# Side-chain swaps in a minibinder against a Kocuria DUF4926 protein

The binder covers a surface of beta strands and adjoining loops on a DUF4926 domain-containing protein from Kocuria, where a hydrophobic patch lies among polar and charged residues.

Target sequence: MTAAEKWMTDLSQIQPGDRLEIWDEFYESCIGTVGQVSHPLGVLWVLEAGTGVRRLFSFEDCRLRPAPLALAA

Starting minibinder, 93 residues: MSLEDLSLKQRRNLLLGFKKIFRDLYKNGLISAEILKDADSFIDAAIEQIDKNPEVYSPKDFATDAEVFAKYAKKYDSNGKFSLDEAIEKYAQ

This is the structural model for those sequences.
């Protein structure tokens, strides 16, 4: 049972290893696992699911929320 | 010249140029050592993609990353001297 997941407003809780759903300004989504995050700089990168490509996101240019929990969990 | 038109060598050199740009911001007191360390780390991750995964790290992916680095270089350069076009001209050899 899920309500629509709320977009995160406090990004201080993001840690390496978190699995996130990220939406850019063009309404395309990316699901990936955080590799690094810098709160002072305001950026993070994820390893995109399915492609393995590193993608860099600025906190200002996107919206983030937890991705659905993996079935193996 | 568009970021997407750069060769792999030019992209790598531009990323190295960004590392120098952030180091110069630090030397000028415009960013902290923590921000410099973080910027350096994220730029190194992009260089690694060029070196190890050039066929999957597309010109558009590079351009997106370079625009992020340019945004923060411009944001922190309170003297207003940073220009992406000039950085490309200088470093994307």
């Amino acid at each position: 049972m899920t309500a629509a997941e709320k977009w995160m407003t406090d990004l201080s809780q993001i840690q390496p290893g978190d699995r996130l759903e990220i939406w850019d300004e063009f309404y395309e989504s990316c699901i990936g696992t955080v590799g690094q995050v810098s709160h002072p700089l305001g950026v993070l990168w994820v390893l995109e699911a399915g492609t393995g490509v590193r993608r860099l996101f600025s906190f200002e240019d996107c919206r983030l929320r937890p991705a659905p929990l993996a079935l193996a969990a | 010249m568009s970021l997407e038109d750069l060769s792999l060598k030019q992209r790598r050199n531009l990323l190295l140029g960004f590392k120098k740009i952030f180091r110069d911001l630090y030397k000028n007191g415009l960013i902290s050592a923590e921000i410099l360390k973080d910027a350096d780390s994220f730029i190194d991750a992009a260089i690694e993609q060029i070196d190890k995964n050039p066929e999957v790290y597309s010109p558009k992916d590079f351009a997106t990353d370079a625009e992020v680095f340019a945004k923060y270089a411009k944001k922190y350069d309170s003297n207003g001297k940073f220009s992406l076009d000039e950085a490309i001209e200088k470093y994307a050899q």

All structures and binding outcomes here were computed, not measured.

At the start, binder F42 on helix 2 lay across target Q36–S38, V43–W45 and L56, while helix 3 reached target L56, S58 and an acidic loop. Each variant was made from the best design so far, called the parent, and its swaps were carried forward only where stated.

## V56->N/Y57->T/K71->I/K75->E

Binder V56 touched target V53, Y57 hydrogen-bonded to target R54, and the two lysines formed salt bridges with the target's E60/D61 loop. Predicted binding was weaker. The variant could not be placed reliably on the target. Lost charge complementarity is a plausible cause, although the binder's loop swaps may have contributed.

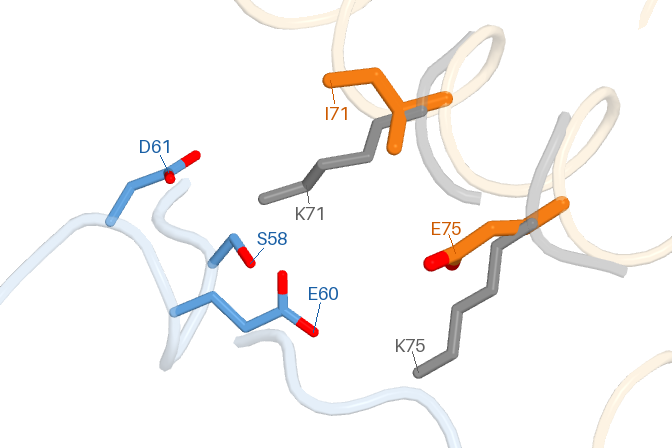
K71->I/K75->E, with old side chains in gray, new ones in orange and target S58, E60 and D61 in blue. Dashes in these pictures mark polar contacts in a single prediction; only those that persist from model to model count as bonds in the text.

## T64->K

Binder T64, on helix 3, had no consistent target contact. The swap was predicted to be strongly beneficial, and this variant became the parent. The lysine formed a salt bridge with target D24, lay against F26 and Y27, and hydrogen-bonded to the L56 backbone. Its length and charge probably let it engage an acidic, aromatic edge beyond threonine's reach.

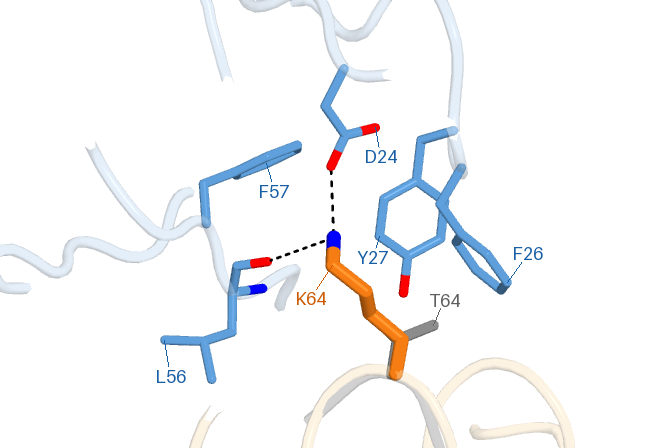
T64->K with target D24, F26, Y27 and L56.

## A45->V

Binder A45, on helix 2, grazed target W45 and R54. The predicted effect was negative. Valine packed against both, but binder D61 and K64 lost hydrogen bonds to the target, suggesting that the added bulk shifted helix 3 in this parent.

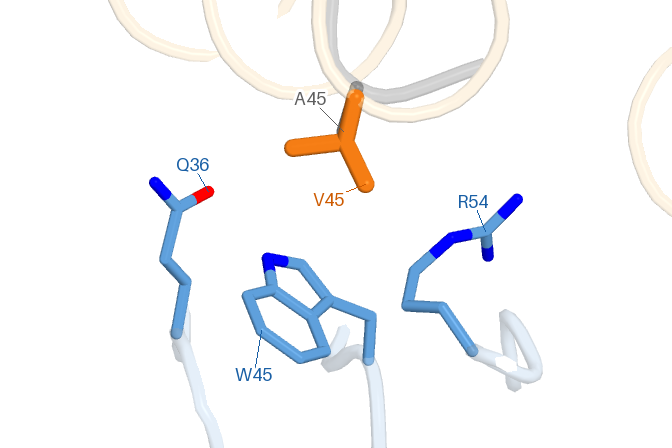
A45->V with target Q36, W45 and R54.

## E48->Y/K64->Y

Binder E48, on helix 2, only brushed target R54, while K64 engaged target D24, F26, Y27 and L56. Predicted binding was much weaker. Both tyrosines made only glancing contacts. Losing the lysine's salt bridge and packing is the likelier cause, though neither swap was tested alone.

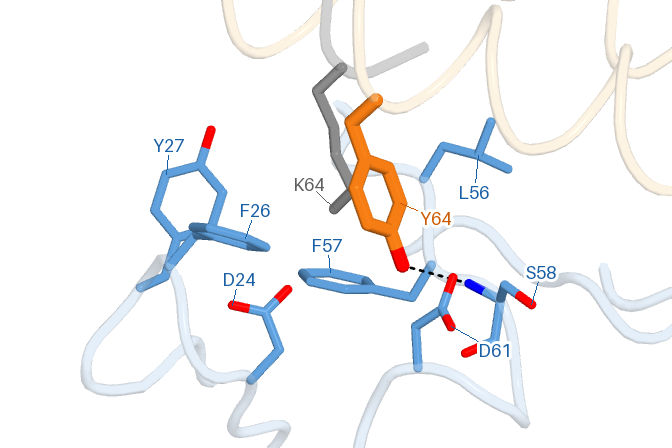
K64->Y with target D24, F26, Y27 and L56.

## E48->Q/K71->H

Binder E48 skimmed target R54, and K71 bonded to target S58, E60 and D61. The pair was predicted to be beneficial and was carried forward. Q48 had no lasting contact, H71 hydrogen-bonded to target E60, and binder K60 gained packing against target F26. With salt bridges lost, the contacts do not readily explain the gain.

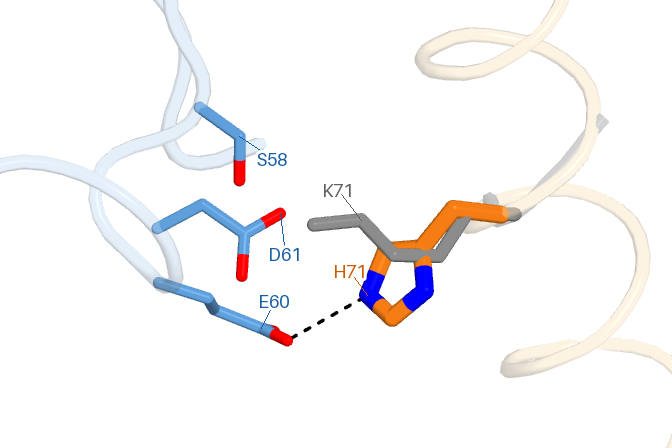
K71->H with target S58, E60 and D61.

## Y26->F/E34->K/K52->E/H71->K

Binder Y26, on helix 1, and K52, on helix 2, had no regular target partners. Binder E34 rested on target P40, and H71 bonded to target E60. The predicted effect was strongly negative. K71 recovered its salt bridges, but packing on target F26 disappeared and binder K64 sat near the like charge of target R55. That disturbance may explain the result, which cannot be assigned to one swap.

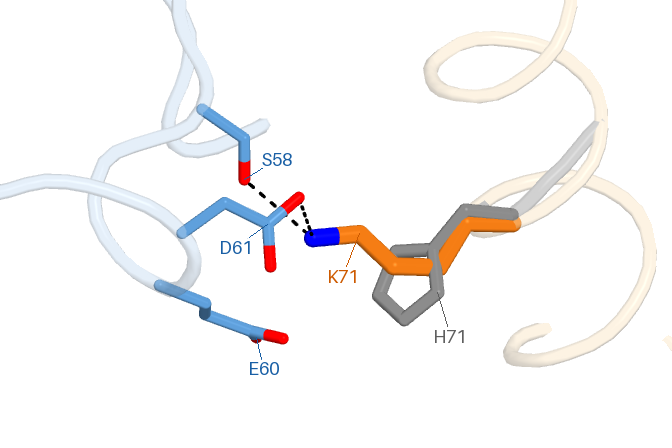
H71->K with target S58, E60 and D61.

## Y72->K

Binder Y72, on helix 3, packed against target L41 and V43 and hydrogen-bonded to S58 and the G42 backbone. In this parent, lysine was predicted to be deleterious. It retained target L41 and S58 and paired with E60, but left V43, while other binder residues lost contacts with target F26 and Y27. Here those losses apparently outweighed the new bonds.

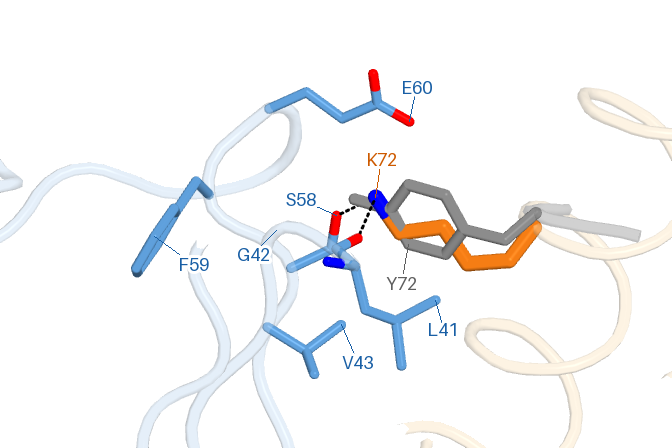
Y72->K with target L41, G42, V43, S58 and E60.

## A45->V/Q48->E

Binder A45 lightly touched target Q36, W45 and R54, whereas Q48 had no stable partner. Binding was predicted to weaken. Valine packed against target W45 and R54, and that arginine gained a salt bridge to binder E48 while losing one to binder D65. The new pairing may merely have replaced the old.

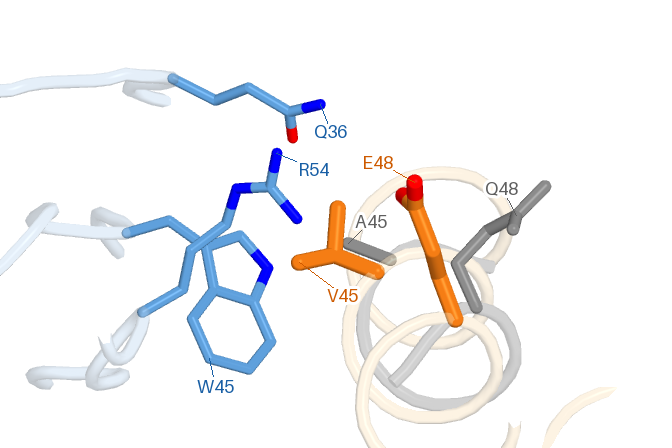
A45->V/Q48->E with target Q36, W45 and R54.

## D38->H/F69->Y

Binder D38, on helix 2, hydrogen-bonded to target S38, and F69, on helix 3, rested on target L56. Together the swaps had a negative predicted effect. Both contacts survived and histidine also reached target P40, so the contacts leave the decline unexplained.

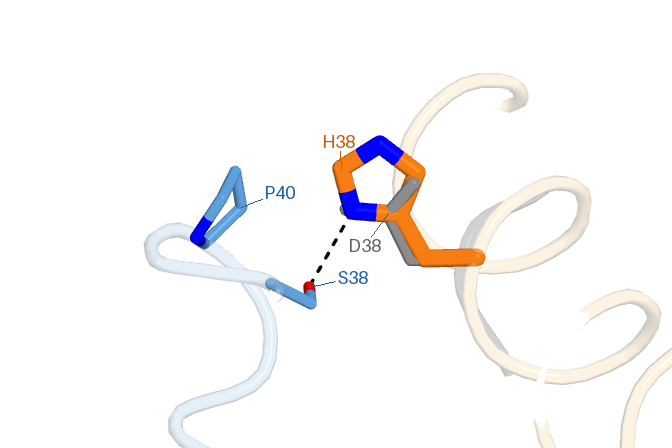
D38->H with target S38 and P40.

## A45->V with Q48 and H71 retained

Binder A45, at the fringe of target Q36, W45 and R54, was now swapped alone in the current parent. Predicted binding was weaker. Binder V45, A46 and the F42 backbone all engaged target W45, but binder D65 again lost its salt bridge to target R54. That loss evidently did not require a competing glutamate at binder position 48.

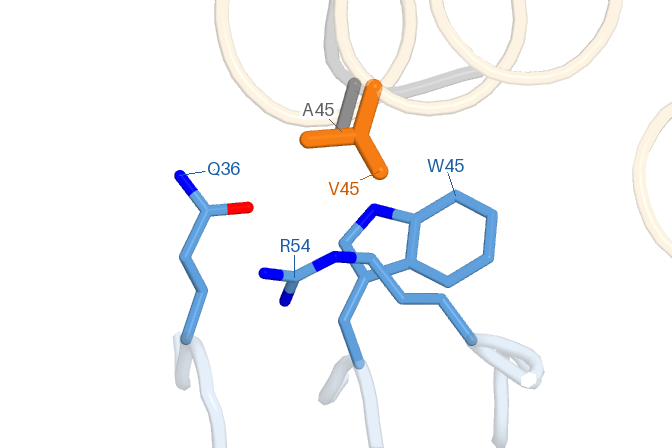
A45->V with target Q36, W45 and R54.

## Y72->M

Binder Y72 combined packing on target L41 and V43 with hydrogen bonds to G42 and S58. Methionine was predicted to be deleterious. It preserved that packing but neither bond, suggesting that hydrophobic contact alone is insufficient here.

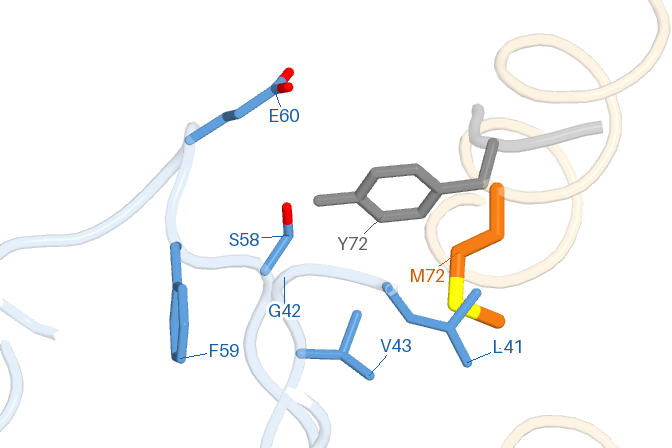
Y72->M with target L41, G42, V43 and S58.

## D61->N

Binder D61, on helix 3, hydrogen-bonded to target Y27 and paired with target R55. Removing its charge weakened predicted binding. Asparagine made only faint contacts, and binder K64 lost target D24 and F26. In this parent, the aspartate probably helped position the start of helix 3.

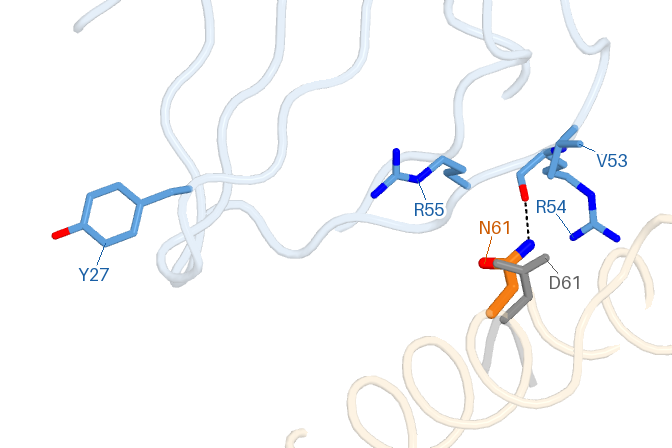
Binder D61->N with target Y27, V53, R54 and R55.

## A39->E

Binder A39, on helix 2, just reached target L41. The swap was predicted to be strongly deleterious. No reliable bound arrangement emerged, perhaps because a larger, charged side chain fits poorly beside that leucine.

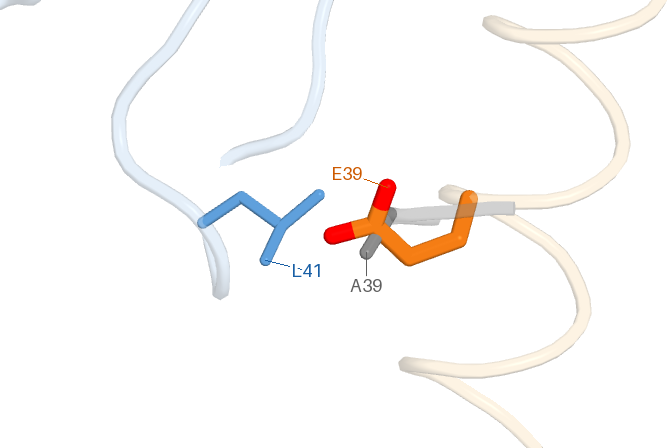
A39->E with target L41.

## A45->V/D61->N/H71->K/Y72->K

In the parent, binder A45 grazed target W45, D61 bonded to target Y27 and R55, H71 met target E60, and Y72 contacted target L41–V43 and S58. Predicted binding was stronger, and all four swaps entered the new parent.

V45 packed against target W45, while N61 scarcely touched the target. K71 formed salt bridges with target E25 and D61, and K72 paired with target E60 while hydrogen-bonding to L41 and S58. Three of these swaps had been unfavorable alone, and the fourth had appeared in an unfavorable group. Together they may have allowed a slightly different seating, with the lysines sharing the acidic loops and helix 2 settling against target W45.

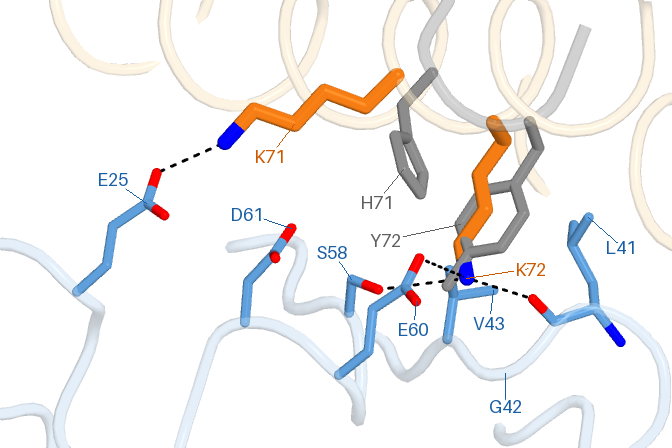
H71->K/Y72->K with target E25, L41, S58, E60 and D61.

## V45->F

Binder V45 sat against target W45. With phenylalanine, predicted binding was far weaker. The ring touched target W45 and R54, but their hydrogen bonds with binder F42 and Q49 were lost. It probably wedged helix 2 away from the strands.

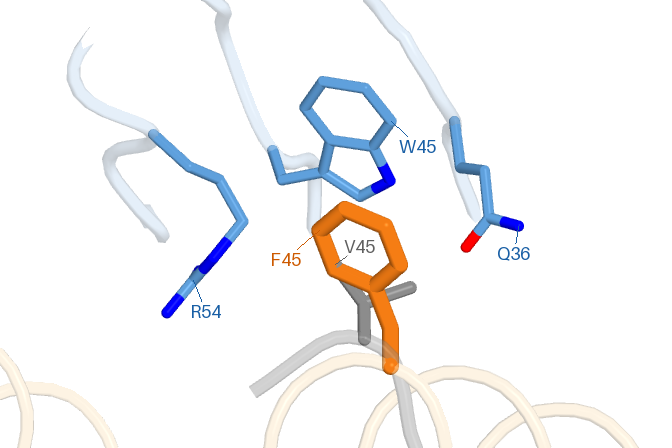
V45->F with target Q36, W45 and R54.

## I35->V/D38->A/D65->N/Y76->P

Binder I35 touched target P40, D38 bonded to target S38, D65 engaged target W45 and L56, and Y76 lay on target L41. The predicted effect was negative. V35 and N65 kept their partners, but A38 lost the hydrogen bond and P76 lost contact. Proline may also have distorted helix 3, though no swap was isolated.

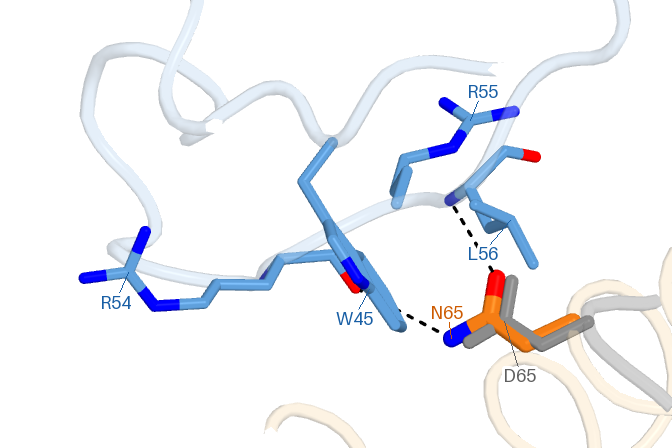
D65->N with target W45, R54, R55 and L56.

## D38->S/A39->L/Q49->H/F69->L

Binder D38 bonded to target S38, A39 brushed target L41, Q49 bonded to the target R54 backbone, and F69 touched target L56. This set was predicted to be strongly deleterious. The bond to target S38 vanished, although H49 and L69 kept their partners and packing around target L41 increased. Crowding at binder position 39 is one possible cause among several.

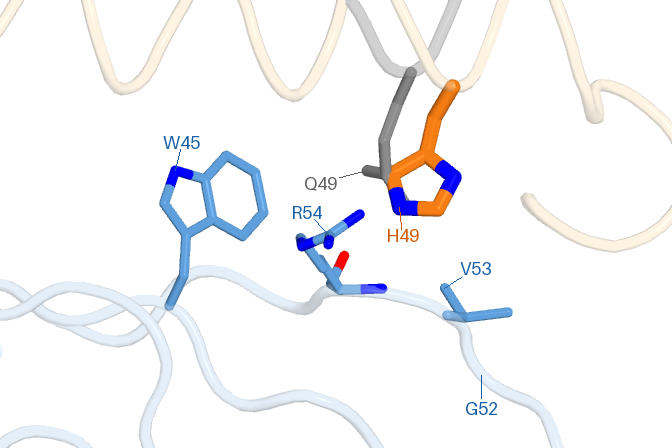
Q49->H with target W45, V53 and R54.

## D38->W/K75->Y

Binder D38 hydrogen-bonded to target S38, and K75 paired with target E60. The variant was predicted to be neutral, so the parent was retained. Tryptophan spread over target V37, S38, P40 and L41, while Y75 made no persistent contact. Added packing may have offset the lost polar bonds.

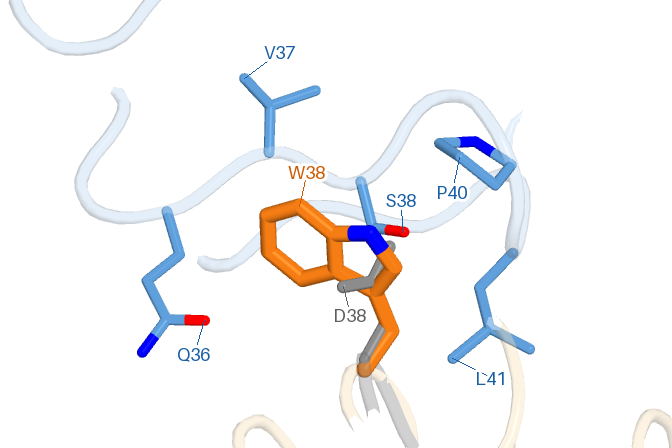
D38->W with target V37, S38, P40 and L41.

## The best design and what the target favors

The best design carried A45->V/E48->Q/D61->N/T64->K/Y72->K, with position 71 back at its original lysine. Its predicted binding was much stronger than that of the starting design, and its interface was modelled with confidence.

Final sequence: MSLEDLSLKQRRNLLLGFKKIFRDLYKNGLISAEILKDADSFIDVAIQQIDKNPEVYSPKNFAKDAEVFAKKAKKYDSNGKFSLDEAIEKYAQ

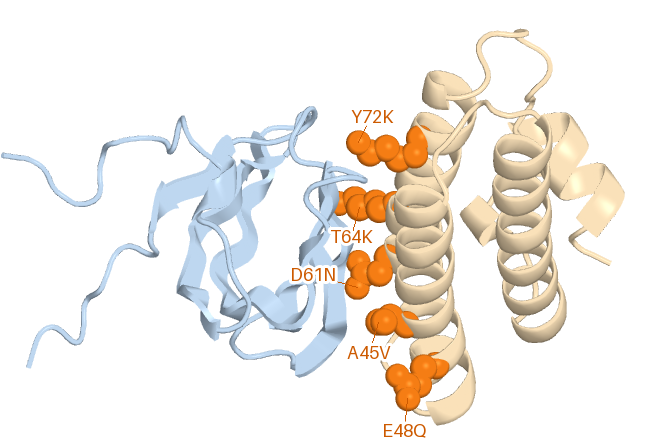
The final complex, with the target in pale blue, the binder in pale orange and side chains that differ from the start as orange spheres.

The predictions favor a hydrophobic center, with binder F42 across the strands, V68 and F69 on target L56, and small residues at binder positions 45 and 46 against target W45. Binder D38, S41, Q49 and D65 surround it with hydrogen bonds.

On helix 3, they favor long, positive side chains facing the target's acidic rim. Lysine at binder position 64 gave the clearest single gain, and lysines at 71, 72 and 75 met target E25, E60 and D61. Binder position 72 appears to need both packing and hydrogen bonding. Binder V45, N61 and K72 were favored only when introduced together with K71, so they are best treated as a set.

The predictions argue against an aromatic ring at binder position 45, a large or acidic residue at 39, methionine at 72, and combinations that remove K64 or both K71 and K75. Added contacts were generally a poor trade when they displaced existing hydrogen bonds or salt bridges.